# Mutating an antibody Fv against thioredoxin

The target is thioredoxin from Mollicutes: MVKKITEQEFENERIGTILVDFYADWCGPCKMVSPIVDELSEDNNDIAFRKVNVDEEANLAIRYNVRSIPTLILFKEGKEVDRVVGFAPKQKLQSWLDSHK

The starting Fv, numbered sequentially along each chain: VH: QVQLVQSGAEVKETGESLNISCKVSGNISTDLIVSWVRQMPGNGLEWMGRIDPDNSAKNYRPSFQGHVTISADKSTSTAYLQWRSLKASDTAMYYCARESPFDEEEGEYYEAFDIWGQGTMVTVSS VL: EIVMTQSPLTLPVTPGAPASISCRSSQSLDLFNGNSRLDWYLQKPGQSPQLLIYLASKRASGVPDRFSGSGSGTDFTLKISRVEAEDVGVYYCMQNLRHADFGQGTRLEIK

Co-folded model of the target and the binder:
């Protein structure tokens, strides 16, 4: 299961490859992306998977200009390298992750 | 068939409280999100906020935050829009609408307002 | 807030003629999958709004083929190939990526 993190926890995780799922509890597409991200986390042990509730962590969402949800942001060594805006099926998300390996 | 039935028209005075309702009936999916939309006389549509009745998560347009309260009762499938103290500028038609989360044909989420209530006219006199 | 700007604001049309309404957003509405999350609504006189187009180009159930939507990024168009009397009303574009924002509306009139 993908761990929900705070801004402080995010700042403490700056090493390696990290995927962050920005979501909200009222967001229908987010609810469908969540199980897909859970599956991806089981299939991609070289990536740390995290989720951030934008209503609880507003400053983090502002910092990364998250204007739409869901938004998946891929970080390498603390730097954003790419993002996915909106729902996407597992196969497309896996291909996207693979393109950054 | 899903229907949204709103409470009747209201005539109020400045400073009074008000609670209007939007009851969702019919073949209800578990993925129900309700939005409130204001239309001031002679003006366009203005989204106010939304609520997920299952978990009470809500999202407001910033200009309405603190001015109105959106709530829901999961057991009766009813959403509410509430004012503690009405202003004359609250005179408007208020609609509730359901967000449609999934298009099976497109395999895509789009959250369009596919079903609307009939509207509740609120008139506030000073 | 994403600003949604429609043009024209009033559109007089001869019955049977085509009509075109423009909507511009202050930010891209594009999704990863290539769709754009832009809706069109019609409010007929004295009625609640009704959904016409979702995802920029998809017709909602029961909407006639004469309505079509197109566009991507920040520029979107609703077209009516042959305007009928029942098409009179106010047309709104809307985006709903996180907060919902409507355009100011386009009043379609028969002249």

All structures and outcomes here are a model's predictions, plausible but untested by experiment.

## Heavy-chain Y109L with light-chain D30Y + L97I

What do these mutations do together? Predicted binding is greatly reduced. Originally, heavy-chain Y109 lies against target G28, P29, M32 and F87, while light-chain D30 grazes target V85 and light-chain L97 meets target S68. The variant cannot be placed reliably, so contacts cannot explain the loss. The starting design remains the parent sequence, the running best on which each trial builds.

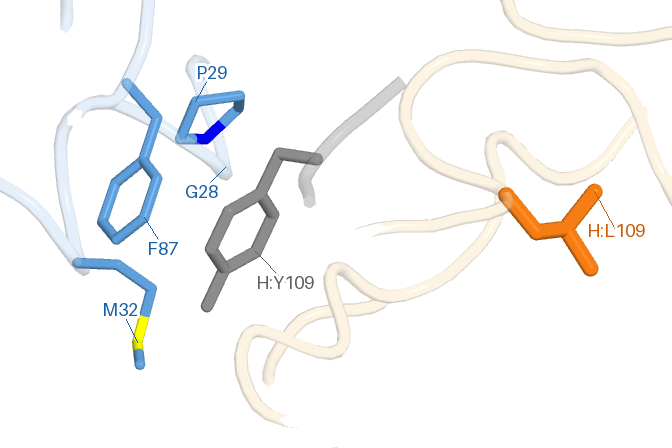
Heavy-chain Y109L overlaid on the earlier pose, with the old side chain gray, the new one orange, and target G28, P29, M32 and F87 blue. The close-ups each come from a single predicted structure, whose polar contacts are dashed; the description keeps to bonds found in a majority of the models.

## Heavy-chain I33D + R50M + K58L

How does this combination fare? Its predicted effect is strongly negative. In the parent sequence, heavy-chain R50 rests on target W26, which heavy-chain I33 and K58 only brush. The mutations remove two positive charges and add a negative one, but without a dependable pose the cause stays open.

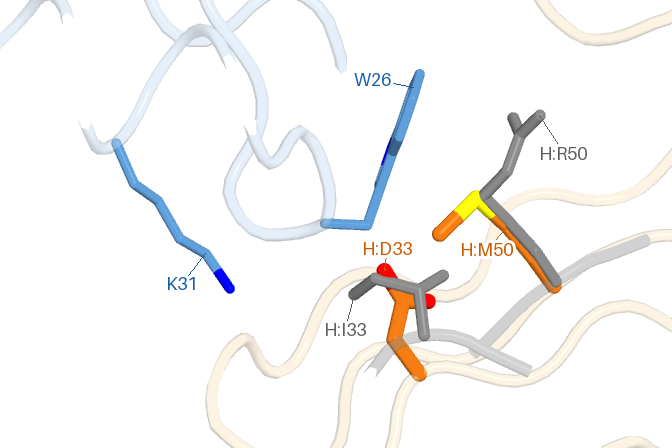
Heavy-chain I33D + R50M overlaid on the earlier pose, beside target W26 and K31.

## Light-chain R98M

What if methionine replaces this arginine? Predicted binding is greatly improved. Arginine contacts target W26, V54 and R67 and hydrogen-bonds to the V66 backbone. Methionine keeps W26 and R67 and trades the rest for S68 and I69, while heavy-chain D52 loses contact with target W26. An uncharged side chain probably suits the nonpolar W26 and I69 better. This variant becomes the parent sequence.

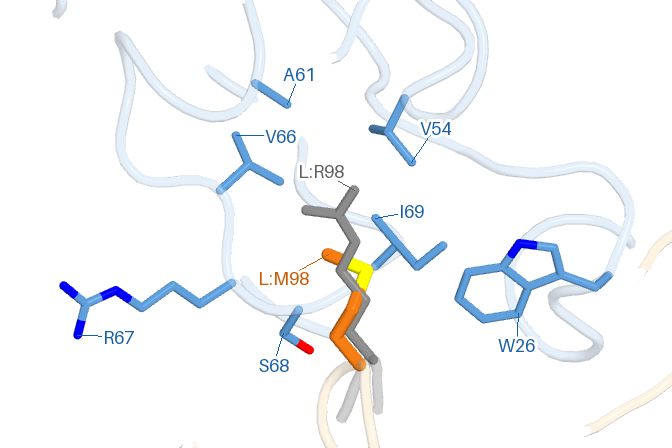
Light-chain R98M among target W26, V66, R67, S68 and I69.

## Heavy-chain D52E with light-chain D30P + F32L

Does this set help or hurt? It is expected to reduce affinity sharply. Heavy-chain E52 retains the salt bridge to target K31, and light-chain P30 still grazes target V85. However, light-chain L32 lacks phenylalanine's contact with target W96, and light-chain M98 shifts from target W26 to V54. Losing these tryptophan contacts may matter, though no mutation is isolated.

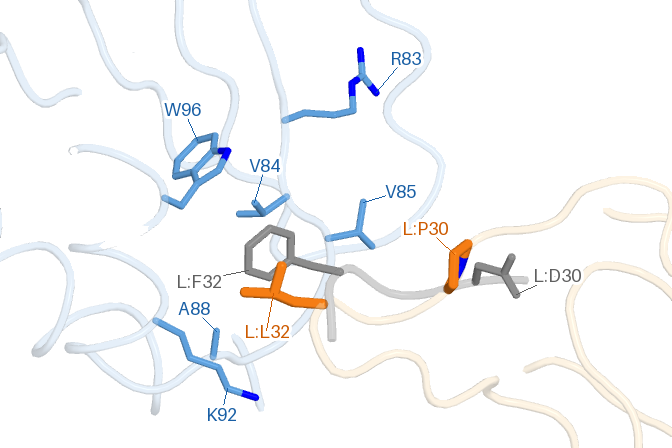
Light-chain D30P + F32L near target V84, V85, A88, K92 and W96.

## Light-chain N33D

What does a negative charge do here? Predicted binding is essentially unchanged. Asparagine skims target F87 and K92, and aspartate skims only K92, without forming a salt bridge. The mutation is not kept.

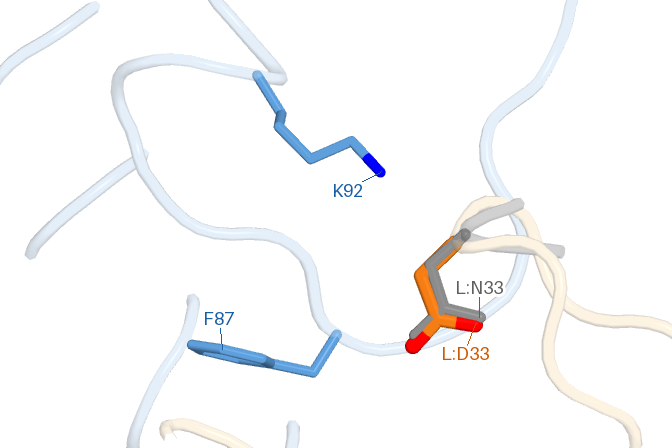
Light-chain N33D beside target F87 and K92.

## Heavy-chain Y109N + E111Y with light-chain L31I

Where does this trio lead? The predicted effect is negative. Heavy-chain Y111 keeps target P29 and adds packing and a backbone hydrogen bond at G28, but heavy-chain N109 gives up tyrosine's packing, merely brushing target M32 and F87. Light-chain I31 still meets target V85, while light-chain F32 loses target W96. The losses may outweigh the gains.

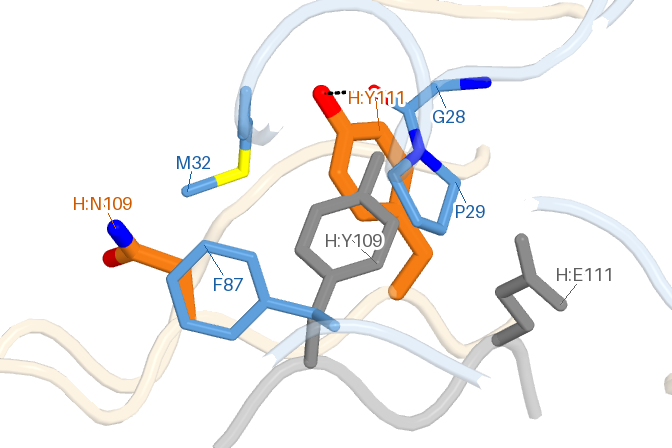
Heavy-chain Y109N + E111Y with target G28, P29, M32 and F87.

## Light-chain F32M

How does methionine compare with phenylalanine? It is expected to reduce affinity. It preserves contacts with target V84, A88, K92 and W96 and the backbone hydrogen bond with V85, and even reaches L93. The contacts alone do not explain this result; perhaps a rigid, flat ring fits this patch better than a flexible chain.

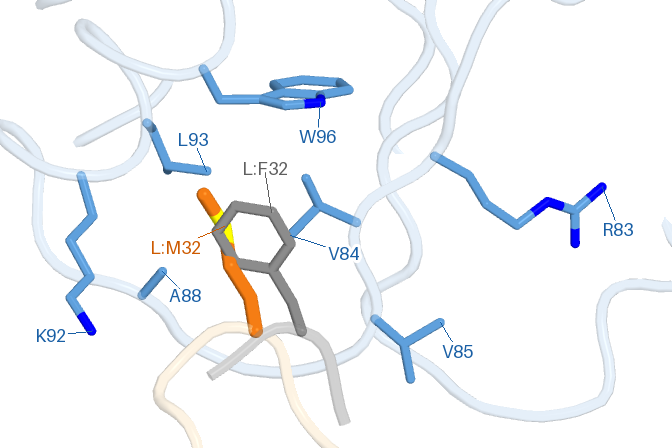
Light-chain F32M among target V84, V85, A88, K92, L93 and W96.

## Heavy-chain Y109L

What happens with this mutation alone? Predicted binding stays about the same, and tyrosine is retained. Leucine keeps target F87 and exchanges G28 and P29 for M32, so the ring appears dispensable. Although the parent sequence differs, this suggests that Y109L alone does not account for the first trial's result.

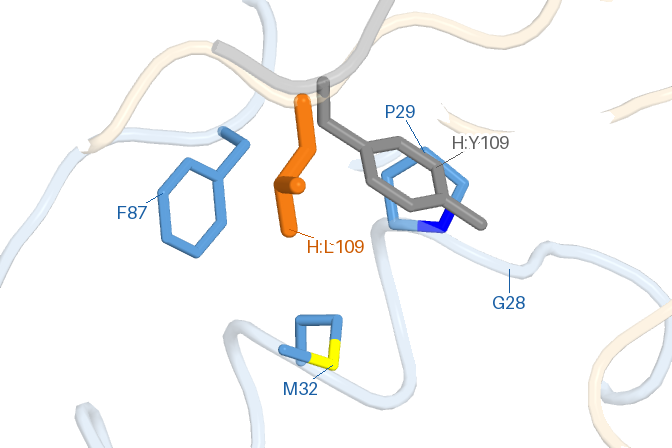
Heavy-chain Y109L beside target G28, P29, M32 and F87.

## Heavy-chain R50K + N55F + Y109I

How does the design respond to these mutations? Predicted binding is greatly reduced. Heavy-chain K50 still meets target W26, and heavy-chain I109 swaps target G28 for M32. Heavy-chain F55 lies against target D25 and K31 but loses asparagine's hydrogen bond to the D25 backbone. That is a plausible cost, though the trial cannot separate the mutations.

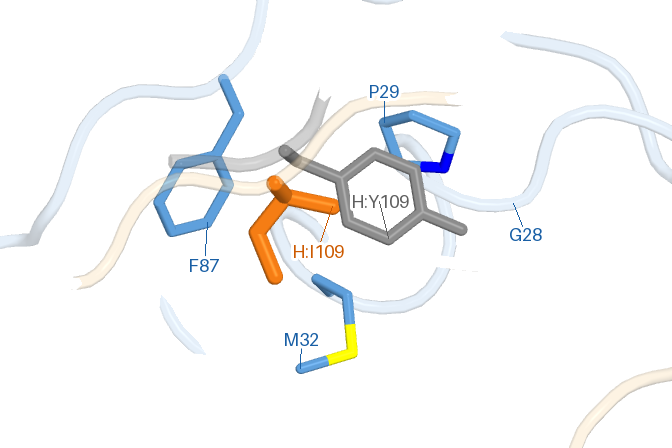
Heavy-chain Y109I with target G28, P29, M32 and F87.

## Heavy-chain P53V + F102H + G107D

What follows from these loop mutations? Together they are expected to enhance affinity, and all enter the parent sequence. In the heavy chain, position 53 still has no lasting target contact, H102 loses phenylalanine's packing against target F87, and D107 newly grazes target F87 and P89. Elsewhere, heavy-chain D31 gains a salt bridge to target K31. The benefit may therefore be indirect, and no single mutation can be credited.

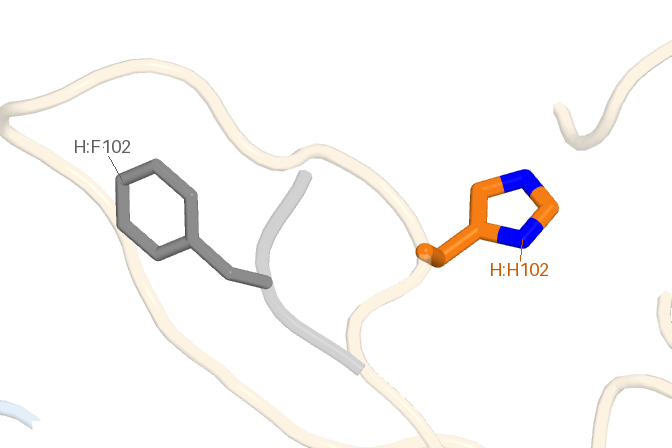
Heavy-chain F102H, with the old binder overlaid on the new pose and no target residue near enough to draw.

## Heavy-chain E111F

What if an aromatic ring replaces this acid? The predicted effect is about neutral, so glutamate stays. Phenylalanine adds target G28 and M32 to the existing P29 contact, showing that broader contact need not bring a gain.

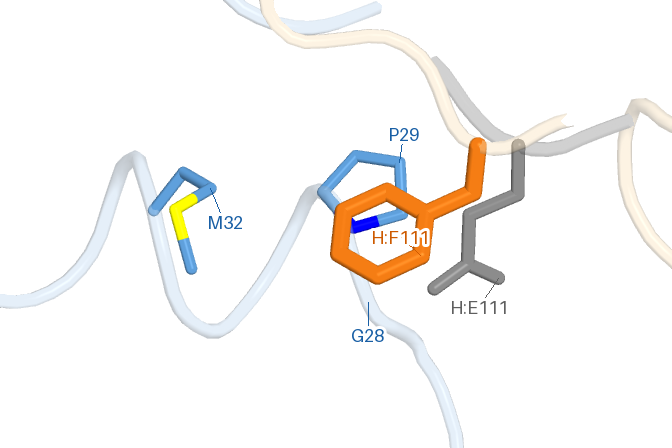
Heavy-chain E111F beside target G28, P29 and M32.

## Heavy-chain E108I with light-chain L97Q + M98L

How does this set compare with the parent sequence? Predicted binding is roughly unchanged, and the set is dropped. Heavy-chain I108 loses a glancing contact with target F87, and light-chain Q97 retains target S68. Light-chain L98 loses S68 but holds target W26, R67 and I69, consistent with a preference for nonpolar side chains there.

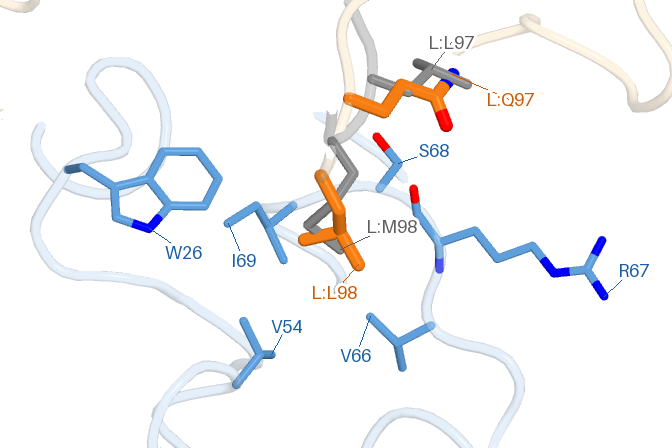
Light-chain L97Q + M98L near target W26, R67, S68 and I69.

## Light-chain H99Y

What does tyrosine do at this position? It reduces predicted binding. Neither residue makes a sustained target contact, and although heavy-chain Y109 gains target G28, the contacts leave the loss unexplained.

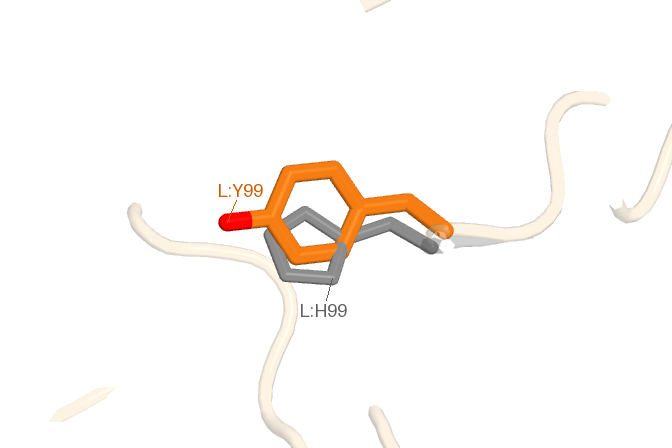
Light-chain H99Y, with no target residue near enough to draw.

## Heavy-chain N59I

How does isoleucine fare in place of asparagine? The predicted effect is negative. Both rest against target W26, so the contacts offer no explanation. The polar amide or its shape may fit better than a branched hydrocarbon.

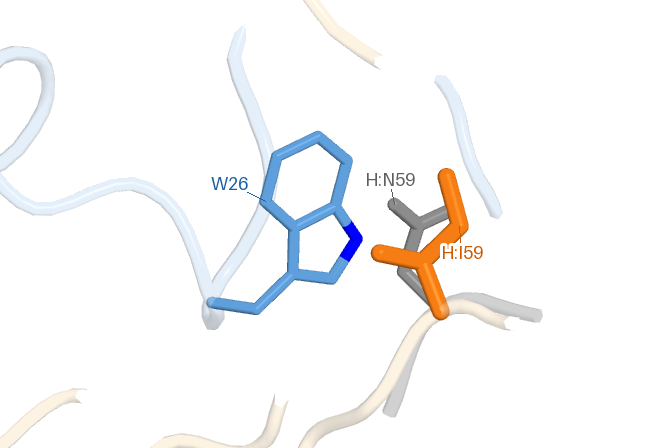
Heavy-chain N59I beside target W26.

## Heavy-chain I33F

What comes of a larger side chain here? Predicted binding is reduced. Isoleucine lightly touches target W26 and K31, whereas phenylalanine presses against G28 and K31. The ring may crowd the region around K31, although no salt bridge is lost.

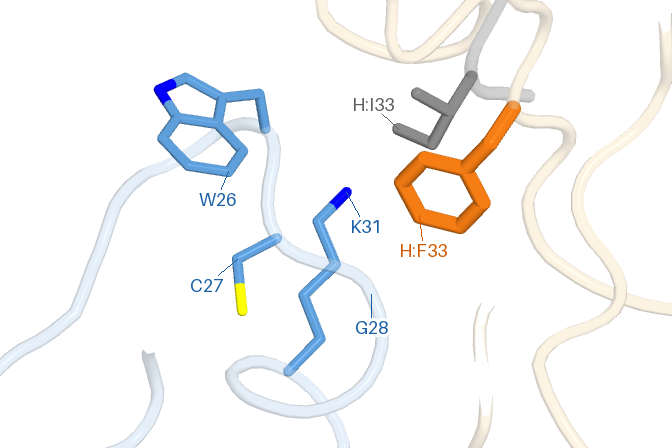
Heavy-chain I33F with target W26, C27, G28 and K31.

## Heavy-chain Y109W with light-chain F32L + L97N

What is the net result of these mutations? A large reduction in affinity is expected. Heavy-chain W109 adds target G28 and P29, and light-chain N97 keeps target S68. Light-chain L32 gains target K92 but loses W96 and the backbone hydrogen bond with V85. This fits a preference for phenylalanine, though the other mutations may contribute.

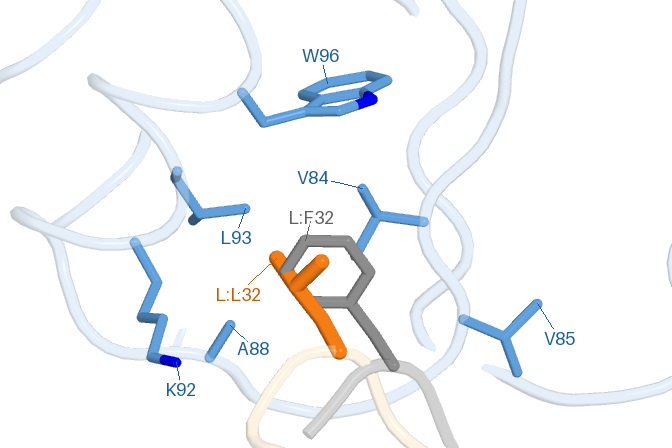
Light-chain F32L among target V84, V85, A88, K92 and W96.

## Heavy-chain D31N + D107S with light-chain L31V

Does this combination alter the design's prospects? Its predicted effect is negative. Heavy-chain N31 loses the salt bridge to target K31, while heavy-chain S107 and light-chain V31 keep their predecessors' contacts. Light-chain N33 gains a hydrogen bond to target K92, but light-chain F32 loses target W96. Either loss could contribute.

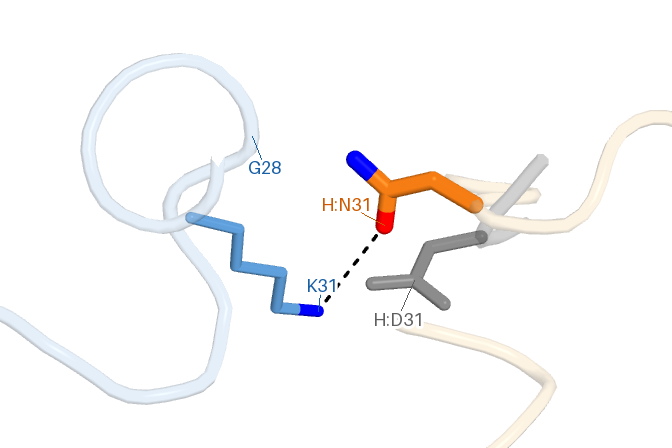
Heavy-chain D31N beside target G28 and K31.

## What this thioredoxin wants from a binder

The best design carries light-chain R98M and heavy-chain P53V + F102H + G107D, and its predicted binding is greatly improved over the start.

Its sequence: VH: QVQLVQSGAEVKETGESLNISCKVSGNISTDLIVSWVRQMPGNGLEWMGRIDVDNSAKNYRPSFQGHVTISADKSTSTAYLQWRSLKASDTAMYYCARESPHDEEEDEYYEAFDIWGQGTMVTVSS VL: EIVMTQSPLTLPVTPGAPASISCRSSQSLDLFNGNSRLDWYLQKPGQSPQLLIYLASKRASGVPDRFSGSGSGTDFTLKISRVEAEDVGVYYCMQNLMHADFGQGTRLEIK

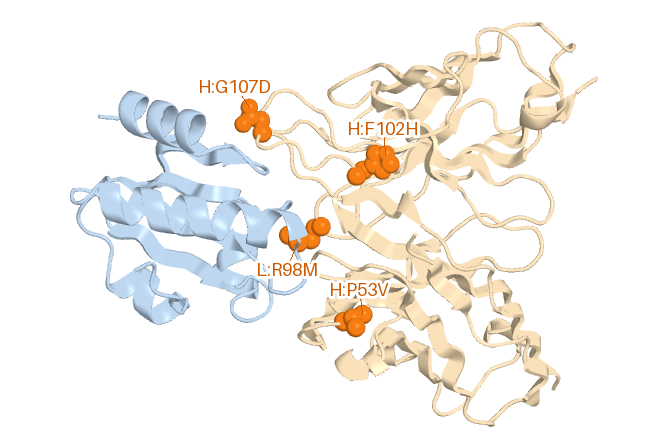
The final complex, with the target pale blue, the binder pale orange and the mutated side chains as orange spheres.

In the light chain, the predictions favor a nonpolar residue at 98, methionine or probably leucine, against target W26, R67 and I69. They also favor light-chain F32 against target V84, A88 and W96, with its backbone hydrogen-bonded to V85.

In the heavy chain, they favor acidic D31 and D52 paired with target K31, and N55 hydrogen-bonded to the target D25 backbone, although this evidence comes from combined mutations. Heavy-chain R50, A57 and N59 surround target W26. Heavy-chain 109 accepts tyrosine or leucine against target F87, and heavy-chain 111 accepts glutamate or phenylalanine against target P29.

The predictions argue against replacing light-chain F32 with methionine or leucine, and against heavy-chain I33F, heavy-chain N59I and light-chain H99Y. Extra bulk or hydrophobic contact does not by itself improve predicted binding.